The target was a pyrin domain-containing protein from Echeneis naucrates.

Target sequence: MAAPKEILLQKLQDLGKEEFETFKWYLQNQEDFQRIPKSQLENADRLITVDLMVRTYSRKFIEVAKVDLVKMNRNDLVEDLPDFSTQIREQTRNNHQTRRHL

Starting minibinder sequence: SALERAVKEFEREEDELARESRELDFEDDPEGQEFVDANHAGYQNIDAAIAIAAAIEELDPEEAERLIREHLRRANRSLDRLRRILRRVRRRR

Computed backbone of the complex, before any changes:
Amino acid sequence: MAAPKEILLQKLQDLGKEEFETFKWYLQNQEDFQRIPKSQLENADRLITVDLMVRTYSRKFIEVAKVDLVKMNRNDLVEDLPDFSTQIREQTRNNHQTRRHL
Amino acid sequence: SALERAVKEFEREEDELARESRELDFEDDPEGQEFVDANHAGYQNIDAAIAIAAAIEELDPEEAERLIREHLRRANRSLDRLRRILRRVRRRR
Repeated sequence: MAAPKEILLQKLQDLGKEEFETFKWYLQNQEDFQRIPKSQLENADRLITVDLMVRTYSRKFIEVAKVDLVKMNRNDLVEDLPDFSTQIREQTRNNHQTRRHL
Repeated sequence: SALERAVKEFEREEDELARESRELDFEDDPEGQEFVDANHAGYQNIDAAIAIAAAIEELDPEEAERLIREHLRRANRSLDRLRRILRRVRRRR
């Protein structure tokens, strides 16, 4: 199963050039999450953007991506993005069924 | 479990600090990157603790427990660093 970073990269690669610039604009203008400065994003390609999101948002980077894609009317790209919190709980649970909830 | 509770408490405290940081709007200041880095380091330690716990049956249990506690302690130090950054920014505003 592909890592969450790789899945997000694939979704950003499905965006056209104008859509990707719009996605970066939402990262600069977040209401509910930390904003990424324009200076870090203006020369960022899709891969660098994913890396910036992981560094800035940590475990929440998929949630942020989902919010932005919904605002862009790209719910088609959201459906296949994993729930990062669920993946962490399932990874912990895979070795020990009925173990501690995160 | 004690780990699950510690992780949830870290997440709750981090969410509060992140909300406060957005209200202060200092992303373009040097403290902006300092906050991002400290926050990321905190979560790296949380993730390490979870990974060790998930593999505990393949590890020496006393050593695994020690490492988990160390990572949780480091995560809490990151929260303290976040609080110090916010206090510094507030004094300037």

All structures and binding effects described here were computed, and none was measured.

In round 1, D47A was predicted to diminish binding severely. Asp47, on the binder's second helix, had formed a salt bridge with the target's Arg59. Alanine lacked both the charge and the reach to keep it, and the variant could not be placed on the target with confidence. This suggested that the starting interface leaned heavily on an acidic partner for Arg59. The starting design remained the parent sequence.

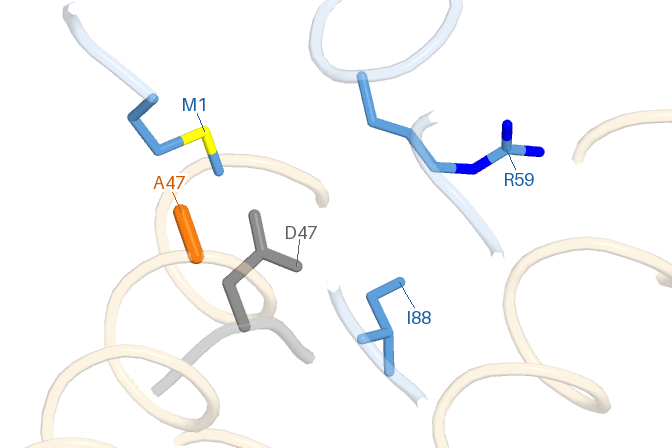
D47A is shown with target Met1, Arg59 and Ile88, the old side chain in gray, the new one in orange and the target's residues in blue. These views use one predicted model apiece and draw its polar contacts as dashes; the description keeps to bonds found in a majority of the models.

Round 2 combined R22F+D25W, and the variant ranked far lower than the parent sequence. Arg22, on the binder's first helix, had rested against target Asp32 and Phe33 and hydrogen-bonded to the Asp32 backbone, while Asp25, in the following binder loop, had paired with target Arg35. With bulky aromatics at both positions, no reliable binding arrangement emerged. Lost polar contacts or crowding could have been responsible, and neither mutation could be blamed individually. Both were dropped.

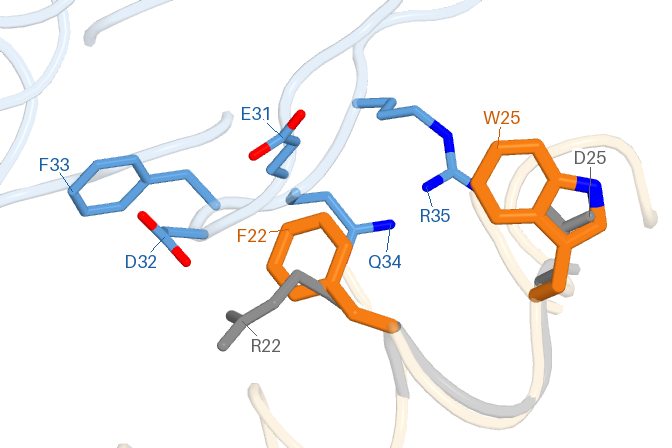
The R22F+D25W variant is laid onto the earlier pose beside target residues Glu31 through Arg35.

I50E, in round 3, was predicted to improve binding. Ile50, on the binder's second helix, had made a hydrophobic contact with target Ile88, whereas glutamate formed a salt bridge with target Arg59. Elsewhere, binder Arg22 came to lie against target Gln34, and binder Glu14 lost its salt bridge to target Lys60. Sitting about a helical turn from Asp47, the new carboxylate plausibly extended an acidic patch suited to the target's arginine. The variant became the parent sequence.

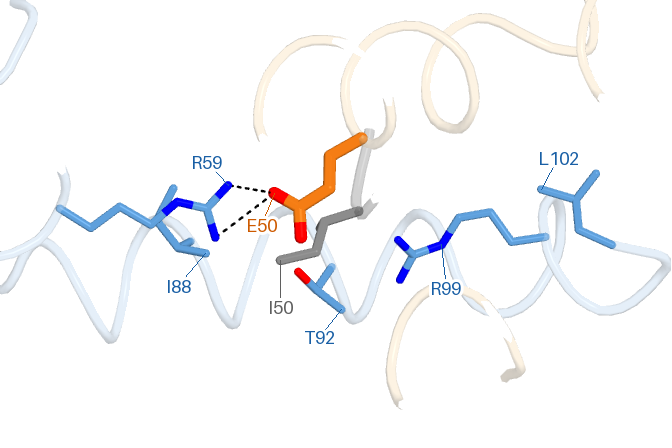
I50E appears with target Arg59, Ile88, Thr92, Arg99 and Leu102.

The round 4 mutation, D47T, was predicted to impair binding. The salt bridge from binder Asp47 to target Arg59 became a hydrogen bond from threonine, and a new salt bridge between binder Glu11 and target Arg89 did not make up the difference. In this parent sequence, a neutral hydroxyl seemed a poorer partner for the arginine than a carboxylate, even with Glu50 nearby. Asp47 was retained.

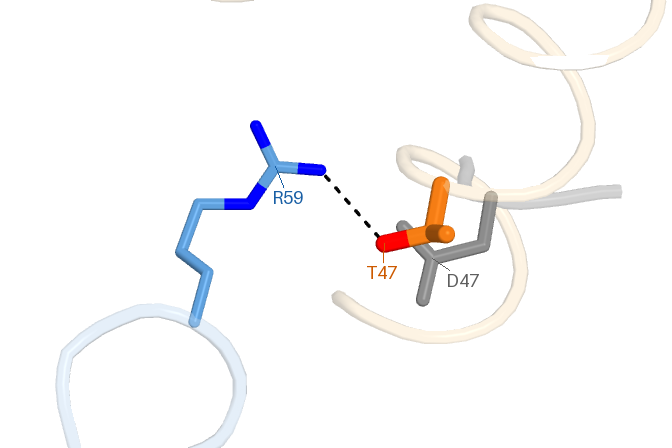
D47T is drawn next to target Arg59.

With I46E, round 5 produced a design expected to be a much weaker binder. Ile46, on the binder's second helix, had only grazed target Arg59, yet its replacement left no dependable model of the complex. So slight a contact did not explain so large a loss, although isoleucine may have supported the binder's own fold. Proximity to an arginine was evidently not enough to favor an acid, and the mutation was discarded.

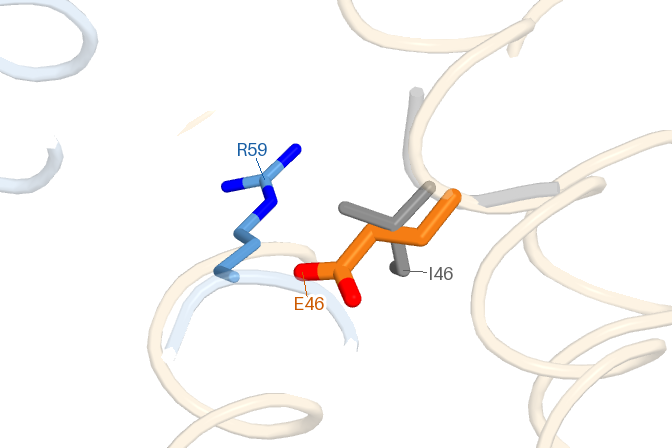
The I46E variant is superimposed on the earlier pose near target Arg59.

Round 6 introduced G32Y, which was predicted to boost binding greatly. Gly32, on the binder's second helix, had made no consistent contact with the target. Tyrosine reached a target loop, packing against Pro37 and hydrogen-bonding to Gln34 and the backbone of Arg35. Binder Arg22 also gained a hydrogen bond to Gln34, while binder Val36 and His40 settled against target Thr56 and Val54, respectively. Tyrosine probably suited this site because an aromatic ring can lie against proline while its hydroxyl engages polar groups. Replacing a flexible glycine may also have steadied the helix. G32Y joined I50E in the parent sequence.

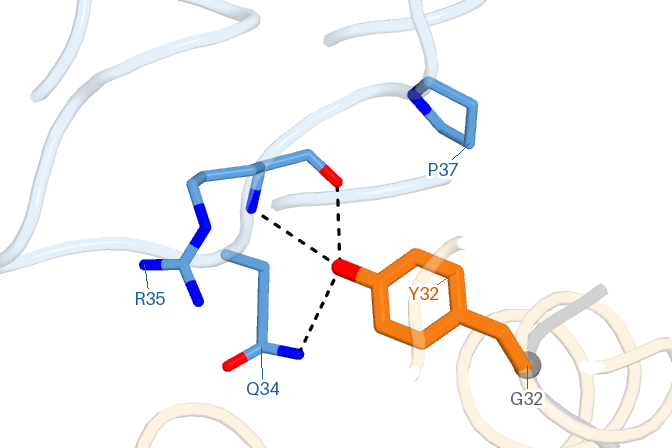
G32Y is shown with target Gln34, Arg35 and Pro37.

E58A ranked lower in round 7 and was not kept. Glu58, in a binder loop beyond the second helix, had no persistent partner on the target, and alanine only brushed target Arg100. These contacts did not account for the decline.

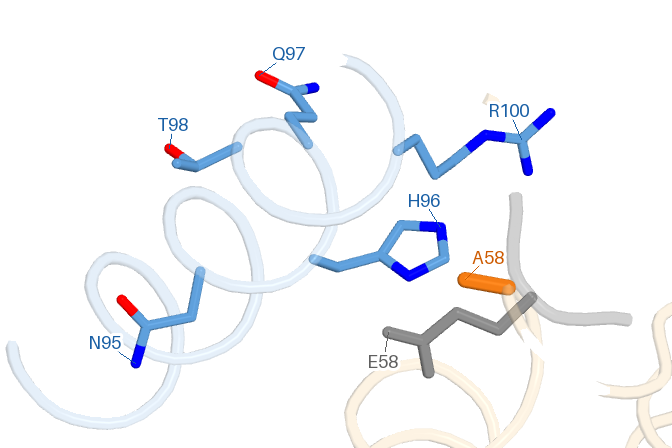
E58A appears with target Asn95, His96, Gln97, Thr98 and Arg100.

In round 8, E58Q was predicted to be tolerated, with no real gain or loss. Neither glutamate nor glutamine engaged the target steadily from this binder position. Since the amide kept the size and polarity of the acid, the negative charge itself appeared unnecessary. The parent sequence stayed as it was.

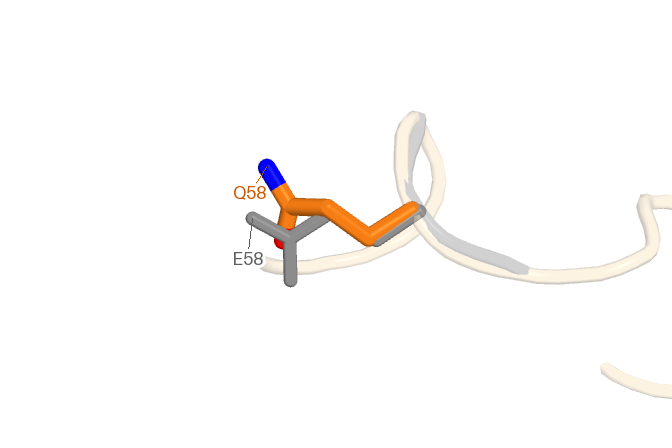
E58Q is shown with the old binder laid onto the new pose and no target residue close enough to draw.

The A54L variant of round 9 ranked about level with the parent sequence. Ala54, on the binder's second helix, had made only glancing contact with target Asn95. Leucine packed against that residue, and the binder shifted on the target. Extra hydrocarbon beside a polar amide may have offered little reward, and the mutation was not carried forward.

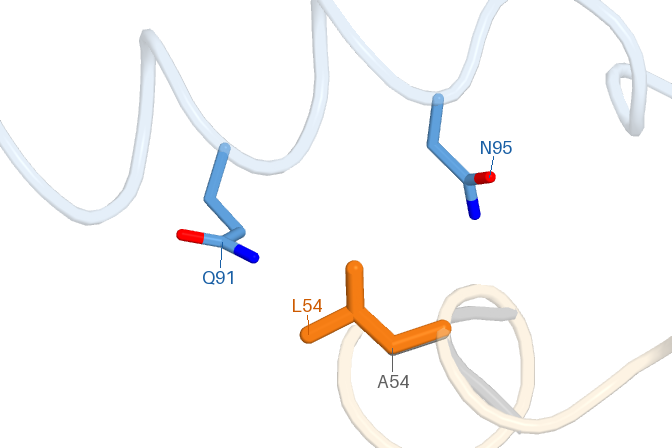
A54L is drawn with target Gln91 and Asn95, the old binder overlaid on the new pose.

Round 10 applied D47A to the current parent sequence, and predicted binding was essentially unchanged. The salt bridge with target Arg59 gave way to a marginal contact from alanine. The same mutation had been highly damaging in the round 1 prediction, but the binder now carried Glu50 as another partner for Arg59 and Tyr32 against the target loop. Either or both may have made Asp47 dispensable, illustrating how the value of a contact can depend on the rest of the interface. The parent sequence kept its aspartate.

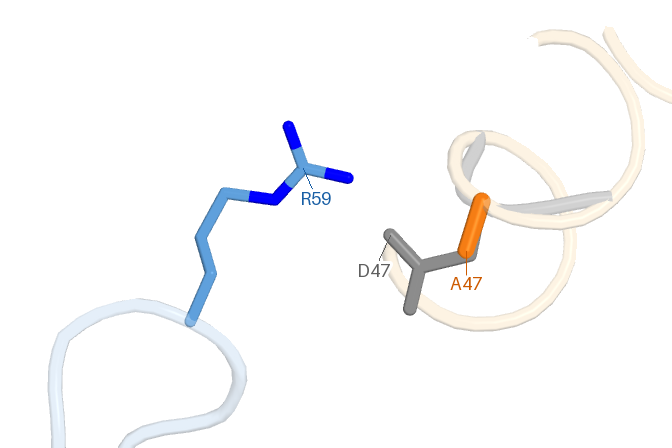
D47A is seen beside target Arg59, with the old binder placed on the new pose.

R22K+Y32D, in round 11, was predicted to be severely damaging. Binder Arg22 had lain along target Asp32, Phe33 and Gln34, with hydrogen bonds to the Glu31 backbone, to Gln34 and, through its own backbone, to Arg35. Binder Tyr32 had engaged the same loop at Gln34, Arg35 and Pro37. The variant had no trustworthy docked arrangement and was rejected. Lysine kept the charge without the flat guanidinium group, and aspartate lacked tyrosine's ring and reach. The loss of tyrosine was a plausible cause given round 6, but the pair did not separate the effects.

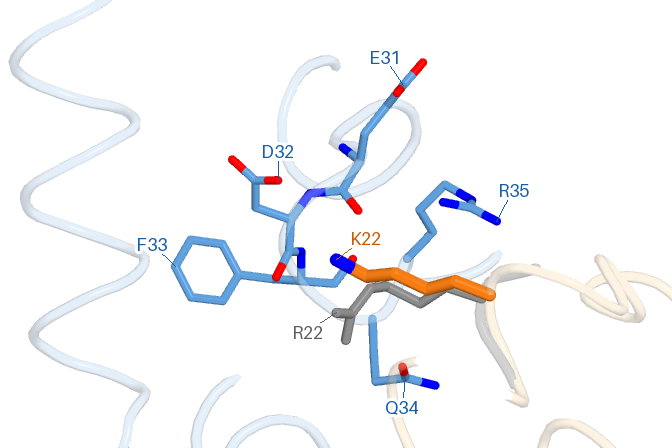
R22K is shown with target Glu31 through Arg35, the variant laid onto the earlier pose.

Round 12 tested E58Y, which left the ranking about where it was. Like the glutamate it replaced, the binder's new tyrosine found no lasting contact with the target. An aromatic ring apparently added little without a surface to rest on, and Glu58 stayed.

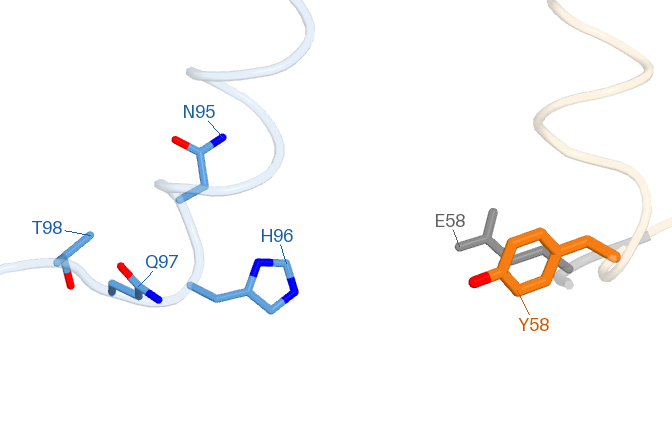
E58Y appears alongside target Asn95, His96, Gln97 and Thr98.

In round 13, F26I+Q33D was predicted to be advantageous. Binder Phe26, a loop residue, had lacked a steady target contact, and isoleucine just reached target Gln34. On the second helix, binder Asp33 preserved glutamine's hydrogen bond to target Gln40 and added a salt bridge with target Arg55.

The binder also shifted. Its Glu27 gained a hydrogen bond to target Gln34 and packing against Pro37. Its Tyr32 now packed against Gln34 but gave up the hydrogen bonds to that residue and the Arg35 backbone, and its Arg22 likewise lost the hydrogen bond to Gln34. Better charge pairing at Arg55 and the rearranged loop contacts were both credible explanations, so neither mutation could take sole credit. Both entered the parent sequence.

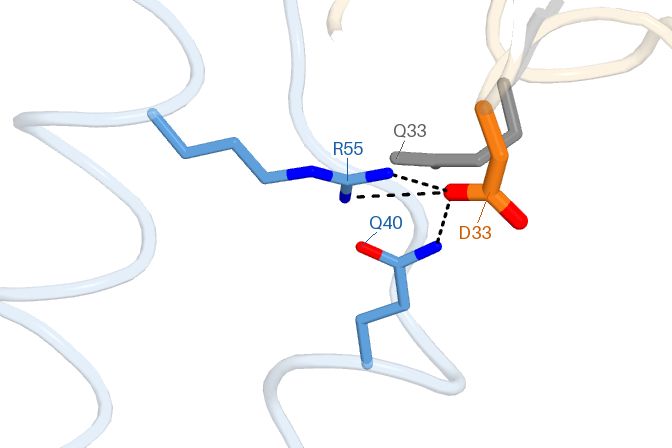
Q33D is drawn with target Gln40 and Arg55.

D25N+A55R was predicted to be neutral in round 14. The salt bridge between binder Asp25 and target Arg35 became a hydrogen bond from asparagine, while position 55 on the binder's second helix made no regular target contact as either alanine or arginine. Binder Glu27, which also paired with Arg35 in the parent sequence, may have made the charge at position 25 redundant. Neither mutation was adopted.

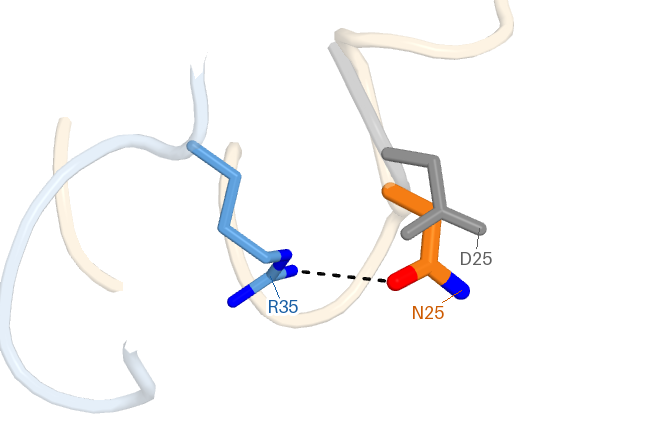
D25N is shown beside target Arg35.

Round 15 brought D15A+D25Y, and the design was expected to bind about as well as the parent sequence. Alanine on the binder's first helix lost the salt bridge to target Lys60, and tyrosine replaced the salt bridge to target Arg35 with packing. Exposed ion pairs often contribute little because water competes for them, and an aromatic ring can lie favorably against arginine. Either effect might have applied, though opposing effects of the mutations could not be excluded. The pair was set aside.

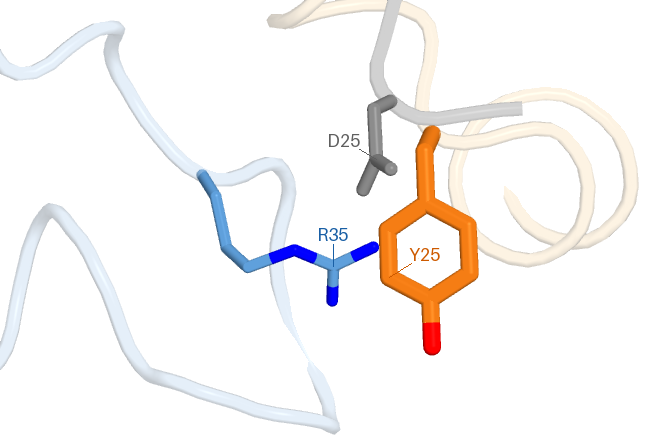
D25Y appears next to target Arg35.

For R22L, in round 16, the prediction was little change in binding. Leucine retained the packing against target Asp32, Phe33 and Gln34, as well as the hydrogen bond from the binder backbone to target Arg35. The hydrogen bond to the target's Glu31 backbone disappeared, and binder Glu58 came to rest against target Arg100. In this parent sequence, position 22 seemed to matter more for covering the loop than for its positive charge. Arg22 nevertheless remained.

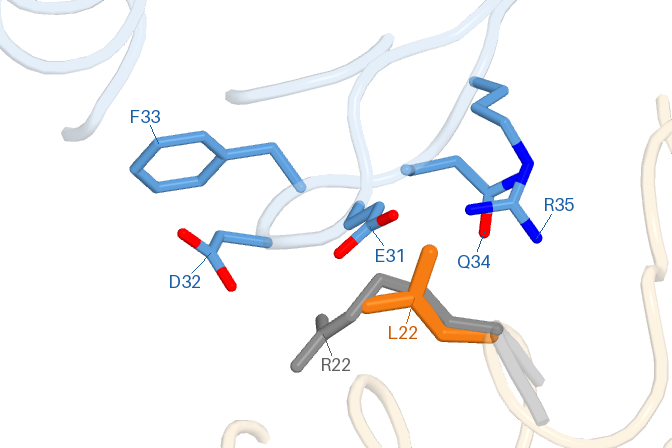
R22L is drawn with target Glu31, Asp32, Phe33, Gln34 and Arg35.

D47E ranked alongside the parent sequence in round 17. The longer acid on the binder maintained the salt bridge with target Arg59, presumably because both flexible side chains could accommodate an extra methylene group. The mutation was not taken up.

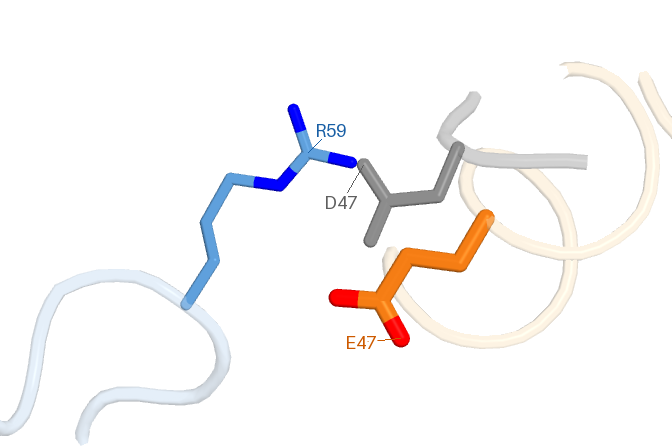
D47E is shown with target Arg59.

In round 18, H40S was predicted to be tolerated without benefit. Binder His40 had packed against target Val54 and Arg55 and hydrogen-bonded to Ser58 and the Val54 backbone, whereas serine only skimmed Arg55 and Ser58. The contacts did not explain why this loss cost so little, a reminder that a well-connected residue need not be essential. His40 was kept.

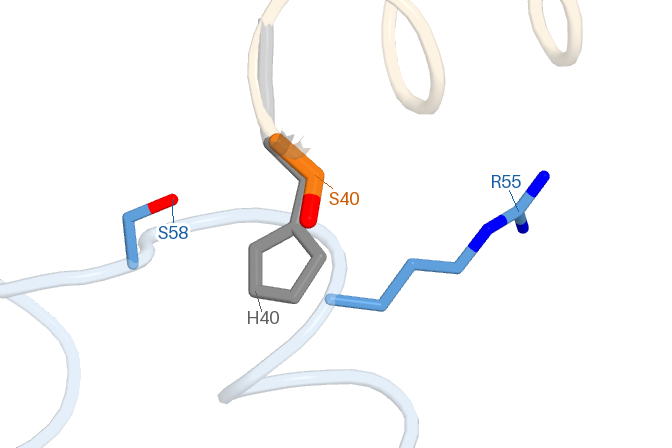
H40S appears with target Arg55 and Ser58, the old binder superimposed on the new pose.

Round 19 returned to E58Q, which again made no appreciable difference to predicted binding. Binder Glu58 had no stable target contact, and glutamine made only a faint one with target Arg99. The result agreed with a peripheral role for this charge, and the parent sequence was unchanged.

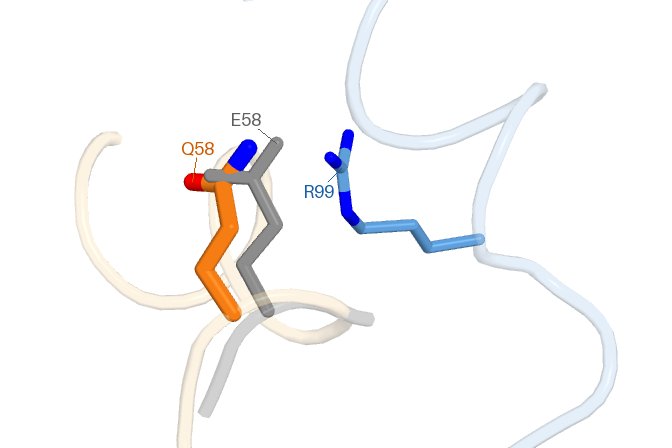
E58Q is drawn near target Arg99, with the old binder laid onto the new pose.

The best design overall was the round 13 variant, carrying F26I+G32Y+Q33D+I50E. It ranked far higher than the starting design, and its interface was predicted with confidence.

Final sequence: SALERAVKEFEREEDELARESRELDIEDDPEYDEFVDANHAGYQNIDAAEAIAAAIEELDPEEAERLIREHLRRANRSLDRLRRILRRVRRRR

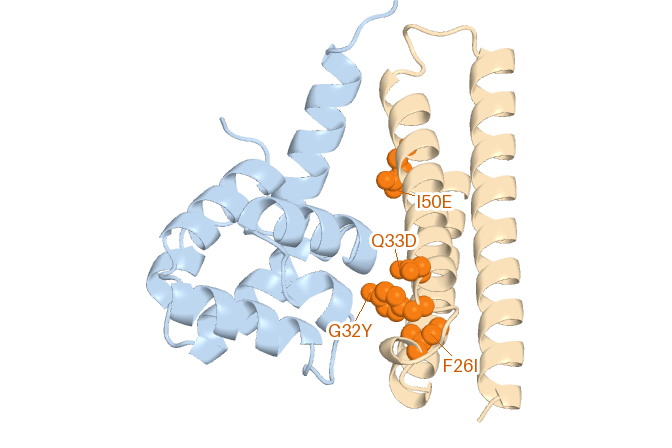
The whole final complex is shown with the target in pale blue, the binder in pale orange and the side chains that differ from the start as orange spheres.

Taken together, the predictions favored a binder that met the target's arginines with well-placed acids and covered its loop from Glu31 to Pro37. Binder Glu11, Asp47 and Glu50 paired with target Arg59, binder Asp33 and Asp37 with target Arg55, and binder Asp25 and Glu27 with target Arg35. The clearest individual preferences were tyrosine at binder position 32, lying against target Gln34 and Pro37, and glutamate at position 50. Aspartate at 33 was favored in combination with isoleucine at 26. Binder position 22 suited a side chain able to pack along the target loop, either arginine or leucine. Binder Val36 and Tyr43 added packing against target Arg55 and against Ser58 and Arg59, respectively, though neither was varied.

Once this interface was established, the predictions allowed some latitude at binder positions 15, 25, 40 and 47, and gave no reward for the larger side chains tried at 54, 55 and 58. They disfavored glutamate at 46, alanine at 58, the combinations R22F+D25W and R22K+Y32D, and removing the charge of Asp47 before the surrounding interface had been reinforced.